# Designing a minibinder for a YhbY family RNA-binding protein

The target is a YhbY family RNA-binding protein from Candidatus Bathyarchaeota archaeon.

Target sequence: MRGGQKISDVKGEGPSKKKFRRLSERSASAKPKIWVGKAGLTDEFITQLKKQLKVDKLVKVKVQKSFASVHGMNEITGAAAAATGAYVIDVRGRTFTLYREKDDVSETS

Starting binder: DPPPPRPYRVEVVITASDGRPYRIVAQFQNDEELIEEVKRLARELEGLSLEEVKRRIRRFRREYKRRNPKGPLYFAAVDEKTGRVVNVRPPQ

Nothing here is measured: every structure and every effect on binding is a model's prediction.

## P to L at position 4, P to I at position 7

Q: What does replacing two of the binder's early prolines do?

A: It is predicted to improve binding, and this variant becomes the baseline. Binder L4 reaches target K17, K18 and R21, where proline meets only K17. I7 keeps proline's contact with target F20, an aromatic ring suited to a greasy partner. Either change could be responsible.

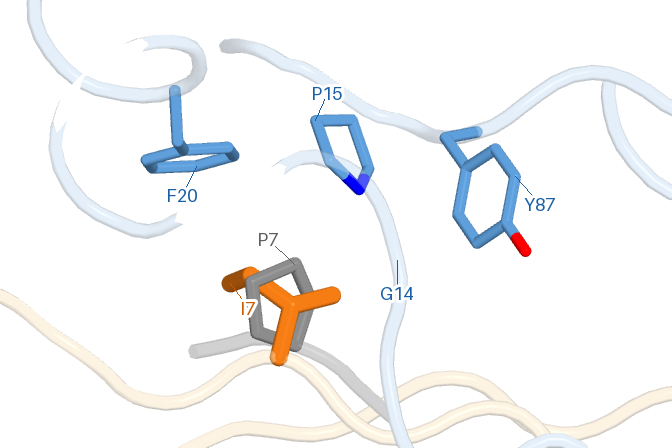
P to I at position 7 near target G14, P15, F20 and Y87, with the old side chain gray, the new orange and target residues blue. Here and below, any dashes link polar atoms that lie close in one sampled model; the text counts only contacts that most of the models share.

## P to E at position 3, E to G at position 33, P to L at position 90

Q: Do three positions without steady target contacts matter?

A: The variant ranks better and is the new baseline. Binder L90 only grazes target A39 and G40, while E3 and G33 stay unengaged. A salt bridge forms between binder K39 and target D9, but the cause of the gain is unclear.

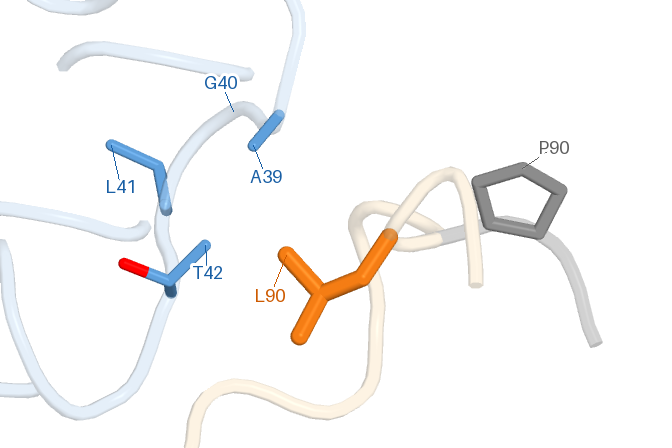
P to L at position 90 near target A39, G40, L41 and T42, with the old binder overlaid on the new pose.

## R to A at position 9, R to L at position 61

Q: What if two binder arginines become nonpolar?

A: The variant underperforms in silico and is dropped. R9 hydrogen-bonds to the target's A86 backbone and lies against Y87; alanine meets K11 instead. L61 loses arginine's contact with target E75. Both sites plausibly favor long, polar side chains.

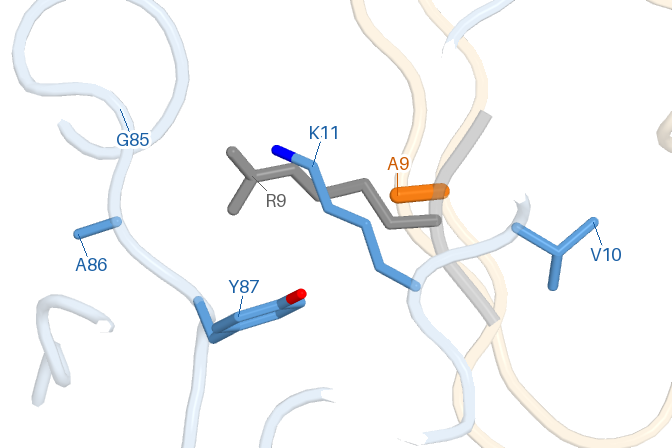
R to A at position 9 near target V10, K11, G85, A86 and Y87.

## D to F at position 1, R to Q at position 6, V to I at position 12

Q: How do these changes to the binder's opening loop and first strand fare?

A: The ranking is about level, so the baseline stays. Binder Q6 rests against target K17 without arginine's like charge, I12 trades target I7 for Q5, and position 1 remains free. Easing the apparent repulsion brings no net gain.

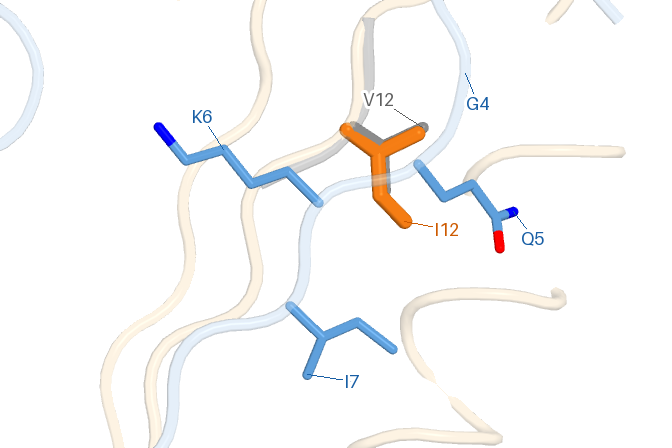
V to I at position 12 near target G4, Q5, K6 and I7.

## E to L at position 11, V to W at position 25

Q: What about two more hydrophobic side chains on the binder's strands?

A: They are predicted to impair binding severely and are discarded. L11, like glutamate, only brushes target S8, adding a slight touch on I7. Binder V25 sits against target A82, while tryptophan spreads across G78, A81 and A82. Its bulk may crowd this helix, as binder R9 loses its bond to target A86.

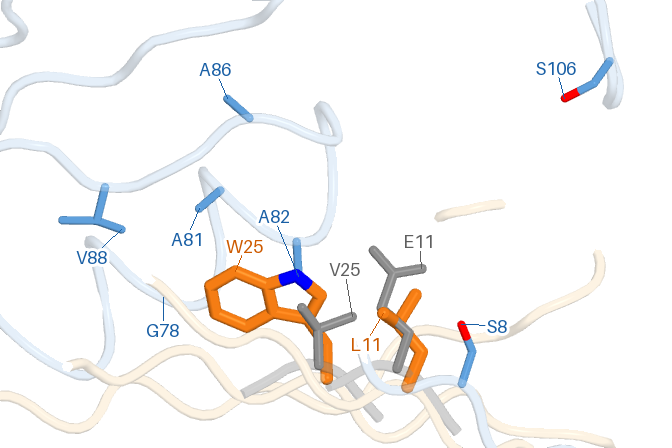
V to W at position 25 and E to L at position 11, with target S8, G78, A81, A82, A86, V88 and S106.

## V to K at position 10, R to L at position 89

Q: What follows from adding a charge in the binder's first strand and removing one from its tail?

A: The variant ranks far worse, leaving the baseline in place. Position 10 has no steady target contact either way, and L89 loses arginine's light touch on target F67 and H71. The pose shifts, perhaps because lysine disturbs the binder's fold.

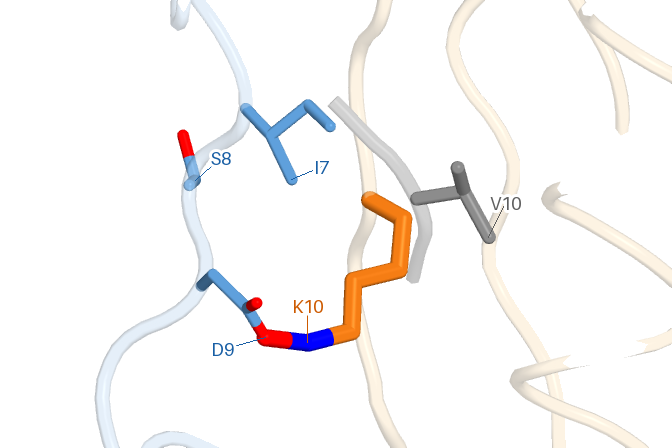
V to K at position 10 near target I7, S8 and D9.

## R to K at position 23, R to I at position 58, Y to F at position 74

Q: How does the binder respond to two conservative changes and a new isoleucine in its second helix?

A: The result is far inferior by the score and is not kept. Binder Y74 meets target N74, T77, V88 and V91; in a shifted pose, phenylalanine meets G78, A81 and V88. The hydroxyl may suit that partly polar patch. However, K23 also loses a faint contact with target A82, and I58, though unengaged, could affect the fold.

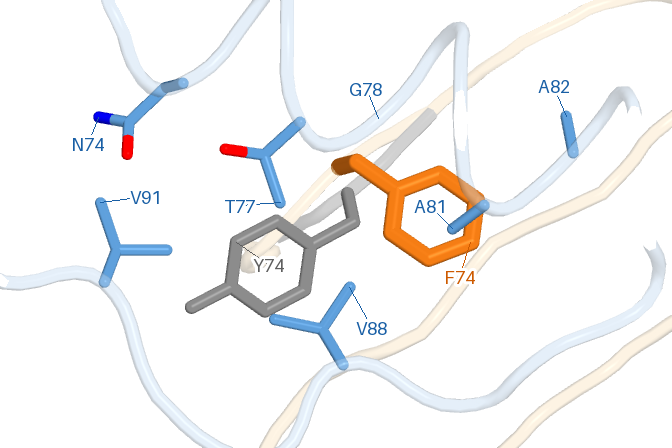
Y to F at position 74 among target N74, T77, G78, A81, A82, V88 and V91.

## L to N at position 73, G to I at position 83, V to F at position 85

Q: What comes of reworking the binder's loops around its third strand?

A: It is computed to be highly unfavorable, and the baseline holds. Binder I83 takes over V85's contact with target A79, F85 moves to target H71, and N73 loses leucine's slight touch on target N74. The pose shifts, suggesting that the added bulk fits poorly.

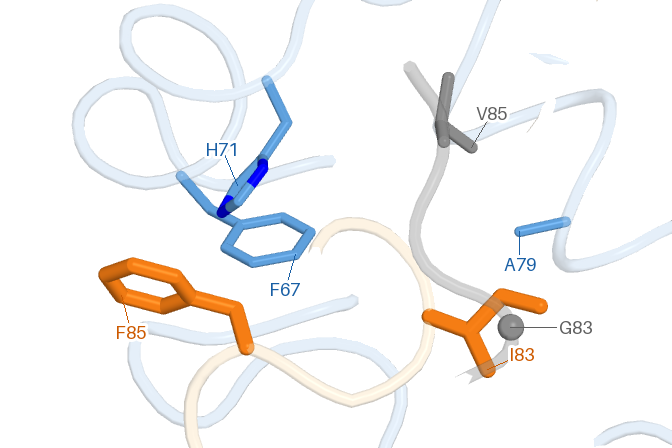
G to I at position 83 and V to F at position 85 near target F67, H71 and A79, with the old binder overlaid on the new pose.

## L to P at position 4, E to R at position 11

Q: What if the binder regains a proline and reverses a charge?

A: This variant outperforms the baseline in silico and replaces it. Where E11 barely reaches target S8, R11 makes a backbone hydrogen bond with it and salt bridges with D9 and D104. A positive charge plausibly suits those acids. Binder P4 keeps target K17 and R21 but releases K18. Neither change is tested alone.

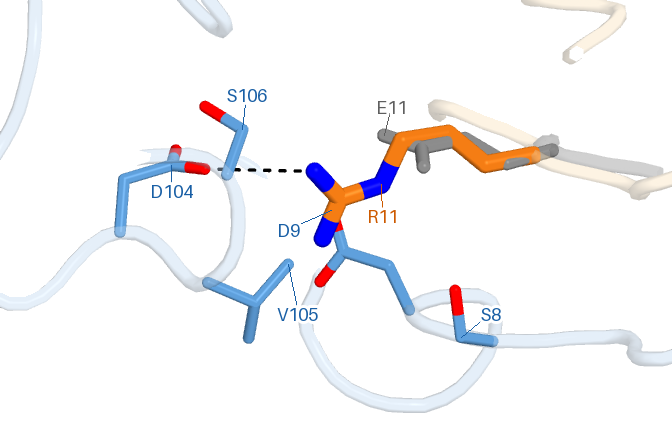
E to R at position 11 near target S8, D9, D104, V105 and S106.

## Y to M at position 74, N to F at position 87

Q: What does removing one binder ring and adding another do?

A: The variant ranks far worse and is set aside. The model cannot place it reliably, so its contacts are unknown. Flexible methionine may be a poor substitute for tyrosine against target T77, V88 and V91, or F87 may crowd target E75 and A79, which asparagine only skims.

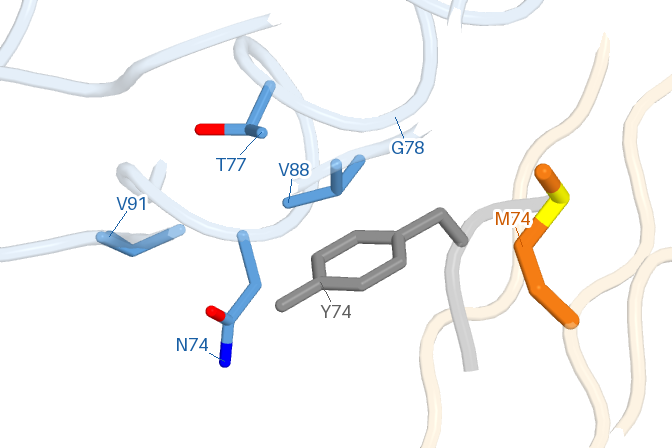
Y to M at position 74, with target N74, T77, G78, V88 and V91.

## R to Y at position 6, Y to L at position 8

Q: What happens when two binder residues facing target E13 change?

A: Predicted binding is impaired, so neither change is kept. Y6 exchanges arginine's salt bridge with E13 for contacts with target K17 and F20, and L8 leaves E13 for G12. Losing both contacts may explain why the pose shifts and binder P4 detaches.

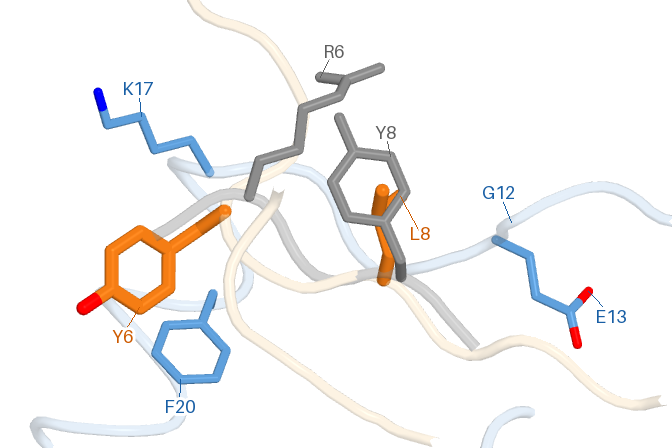
R to Y at position 6 and Y to L at position 8 near target G12, E13, K17 and F20.

## I to V at position 7, V to P at position 88, R to Q at position 89

Q: How do three smaller side chains at the binder's interface compare?

A: They roughly tie with the baseline, which remains. Binder V7 preserves the backbone bond to target G14 and the contact with F20. P88 keeps H71 but loses target F67, E75 and A79, while Q89 touches H71 without the former backbone bond. A new salt bridge from binder R61 to target E75 may compensate.

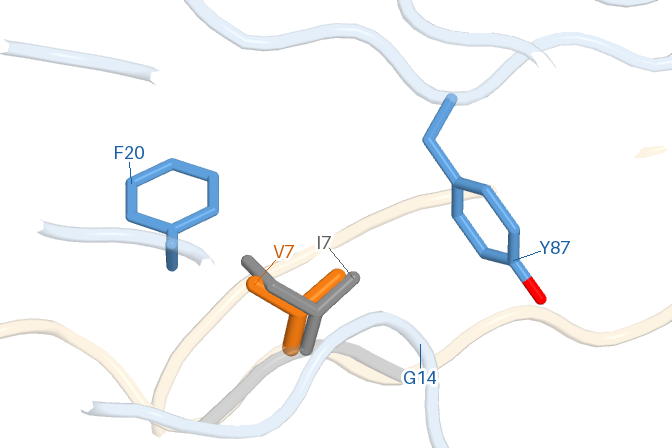
I to V at position 7 near target G14, F20 and Y87.

## I to N at position 14, I to R at position 35

Q: What if two binder isoleucines turn polar?

A: The variant underperforms badly in silico and is dropped. N14 turns a glancing contact with target Q5 into a hydrogen bond, and position 35 stays unengaged. Yet binder P4 loses target K17 and R21. The isoleucines may support the binder's own core.

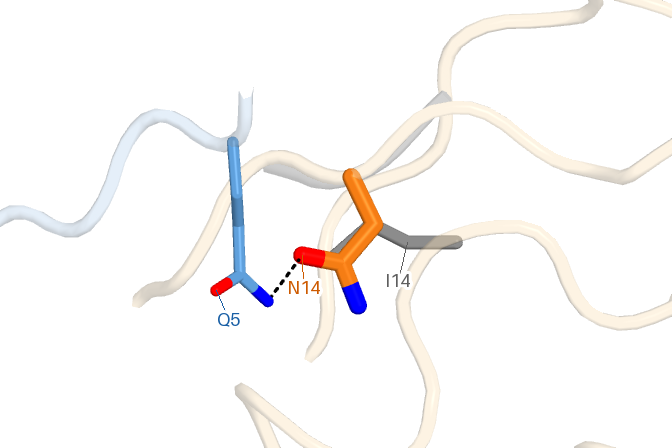
I to N at position 14 beside target Q5.

## V to Q at position 25, R to K at position 43, V to A at position 88

Q: How does the binder fare with two fewer valines and a shorter basic side chain?

A: It is far inferior by the score, so the baseline stands. Polar Q25 only skims target A82, which valine rests against. K43 gives up target M1 for a faint touch on Q5, and A88 retains only target E75. Reduced nonpolar contact is a plausible cause, though proline at 88 also sheds contacts without an overall penalty.

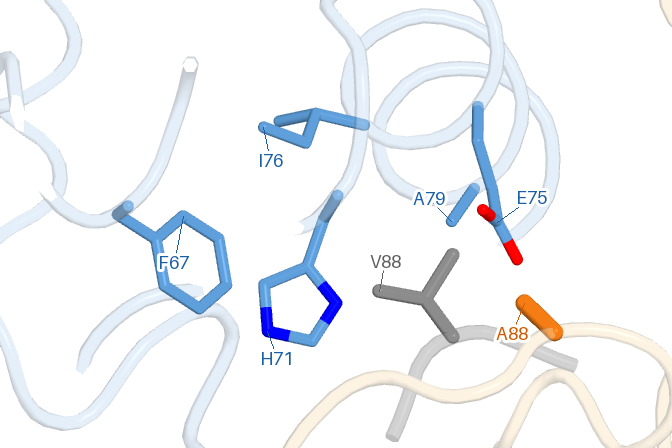
V to A at position 88 near target F67, H71, E75, I76 and A79.

## P to L at position 4, R to F at position 84

Q: What do leucine and phenylalanine bring to these binder loops?

A: The pair is computed to be unfavorable and is not adopted. L4 meets the same target K17 and R21 as proline. F84 touches target D43 but cannot form arginine's salt bridge, and binder E3 loses its bridge to K17. These lost charge pairs may explain the decline.

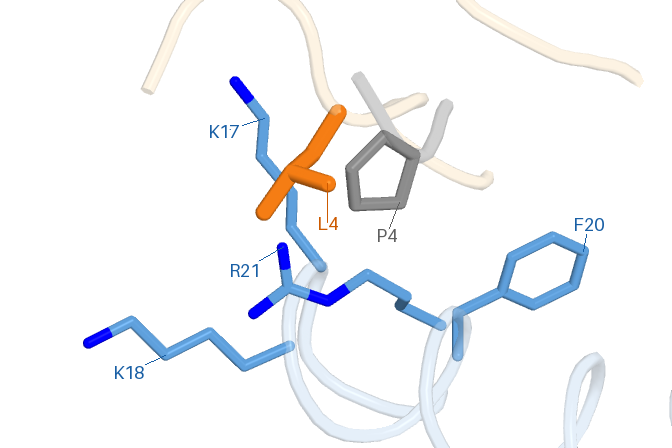
P to L at position 4 near target K17, K18, F20 and R21.

## R to E at position 11, R to K at position 61

Q: What if binder position 11 returns to glutamate while 61 becomes lysine?

A: The ranking hardly moves, and the baseline is retained. E11 loses the bridges to target D9 and D104 and the backbone bond to S8. K61 trades target E75 for a hydrogen bond to N74. Either lysine offsets the loss, or R11 matters less than its contacts suggest.

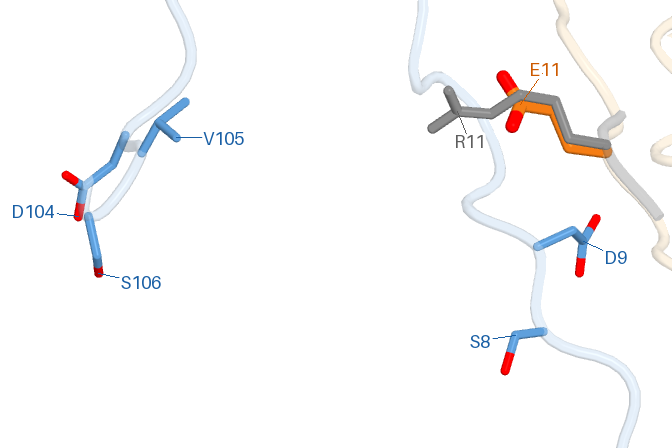
R to E at position 11 near target S8, D9, D104, V105 and S106.

## The final design

The best design ranks far better than the start and has a confidently predicted interface. It carries P to E at position 3, P to I at 7, E to R at 11, E to G at 33 and P to L at 90.

Final binder: DPEPPRIYRVRVVITASDGRPYRIVAQFQNDEGLIEEVKRLARELEGLSLEEVKRRIRRFRREYKRRNPKGPLYFAAVDEKTGRVVNVRLPQ

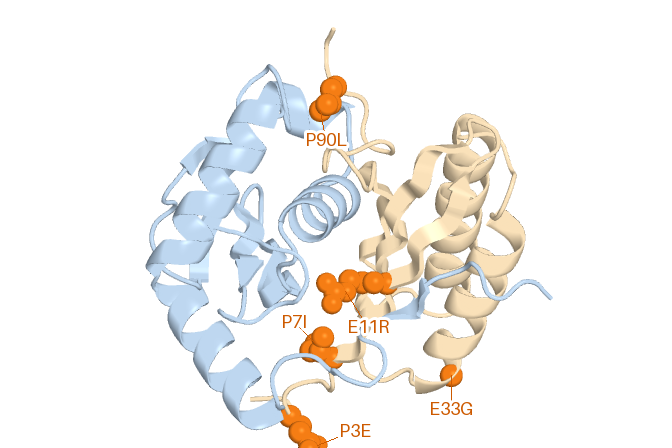
The final complex, with the target pale blue, the binder pale orange and side chains that differ from the start as orange spheres.

## What the predictions favor

Because every variant combines changes, these preferences are inferences. The binder's first strand makes backbone bonds to target K6, S8 and G14, with isoleucine or valine at 7 against target F20. The predictions favor arginine at 9 for the target's A86 backbone, Y87, D9 and D104; the case for arginine at 11 is less certain. Around the edges, binder R6, R61 and R84 complement target E13, E75 and D43, while binder D1 and E3 pair with target R21 and K17.

Along the target helix bearing A79 and A82, the predictions favor compact nonpolar side chains, such as valine at binder 25 and 85, with tyrosine at 74. They argue against adding bulk at binder 25, 83 or 85, replacing Y74, or putting polar residues at 10, 14 and 35, where the fold may need hydrophobic support.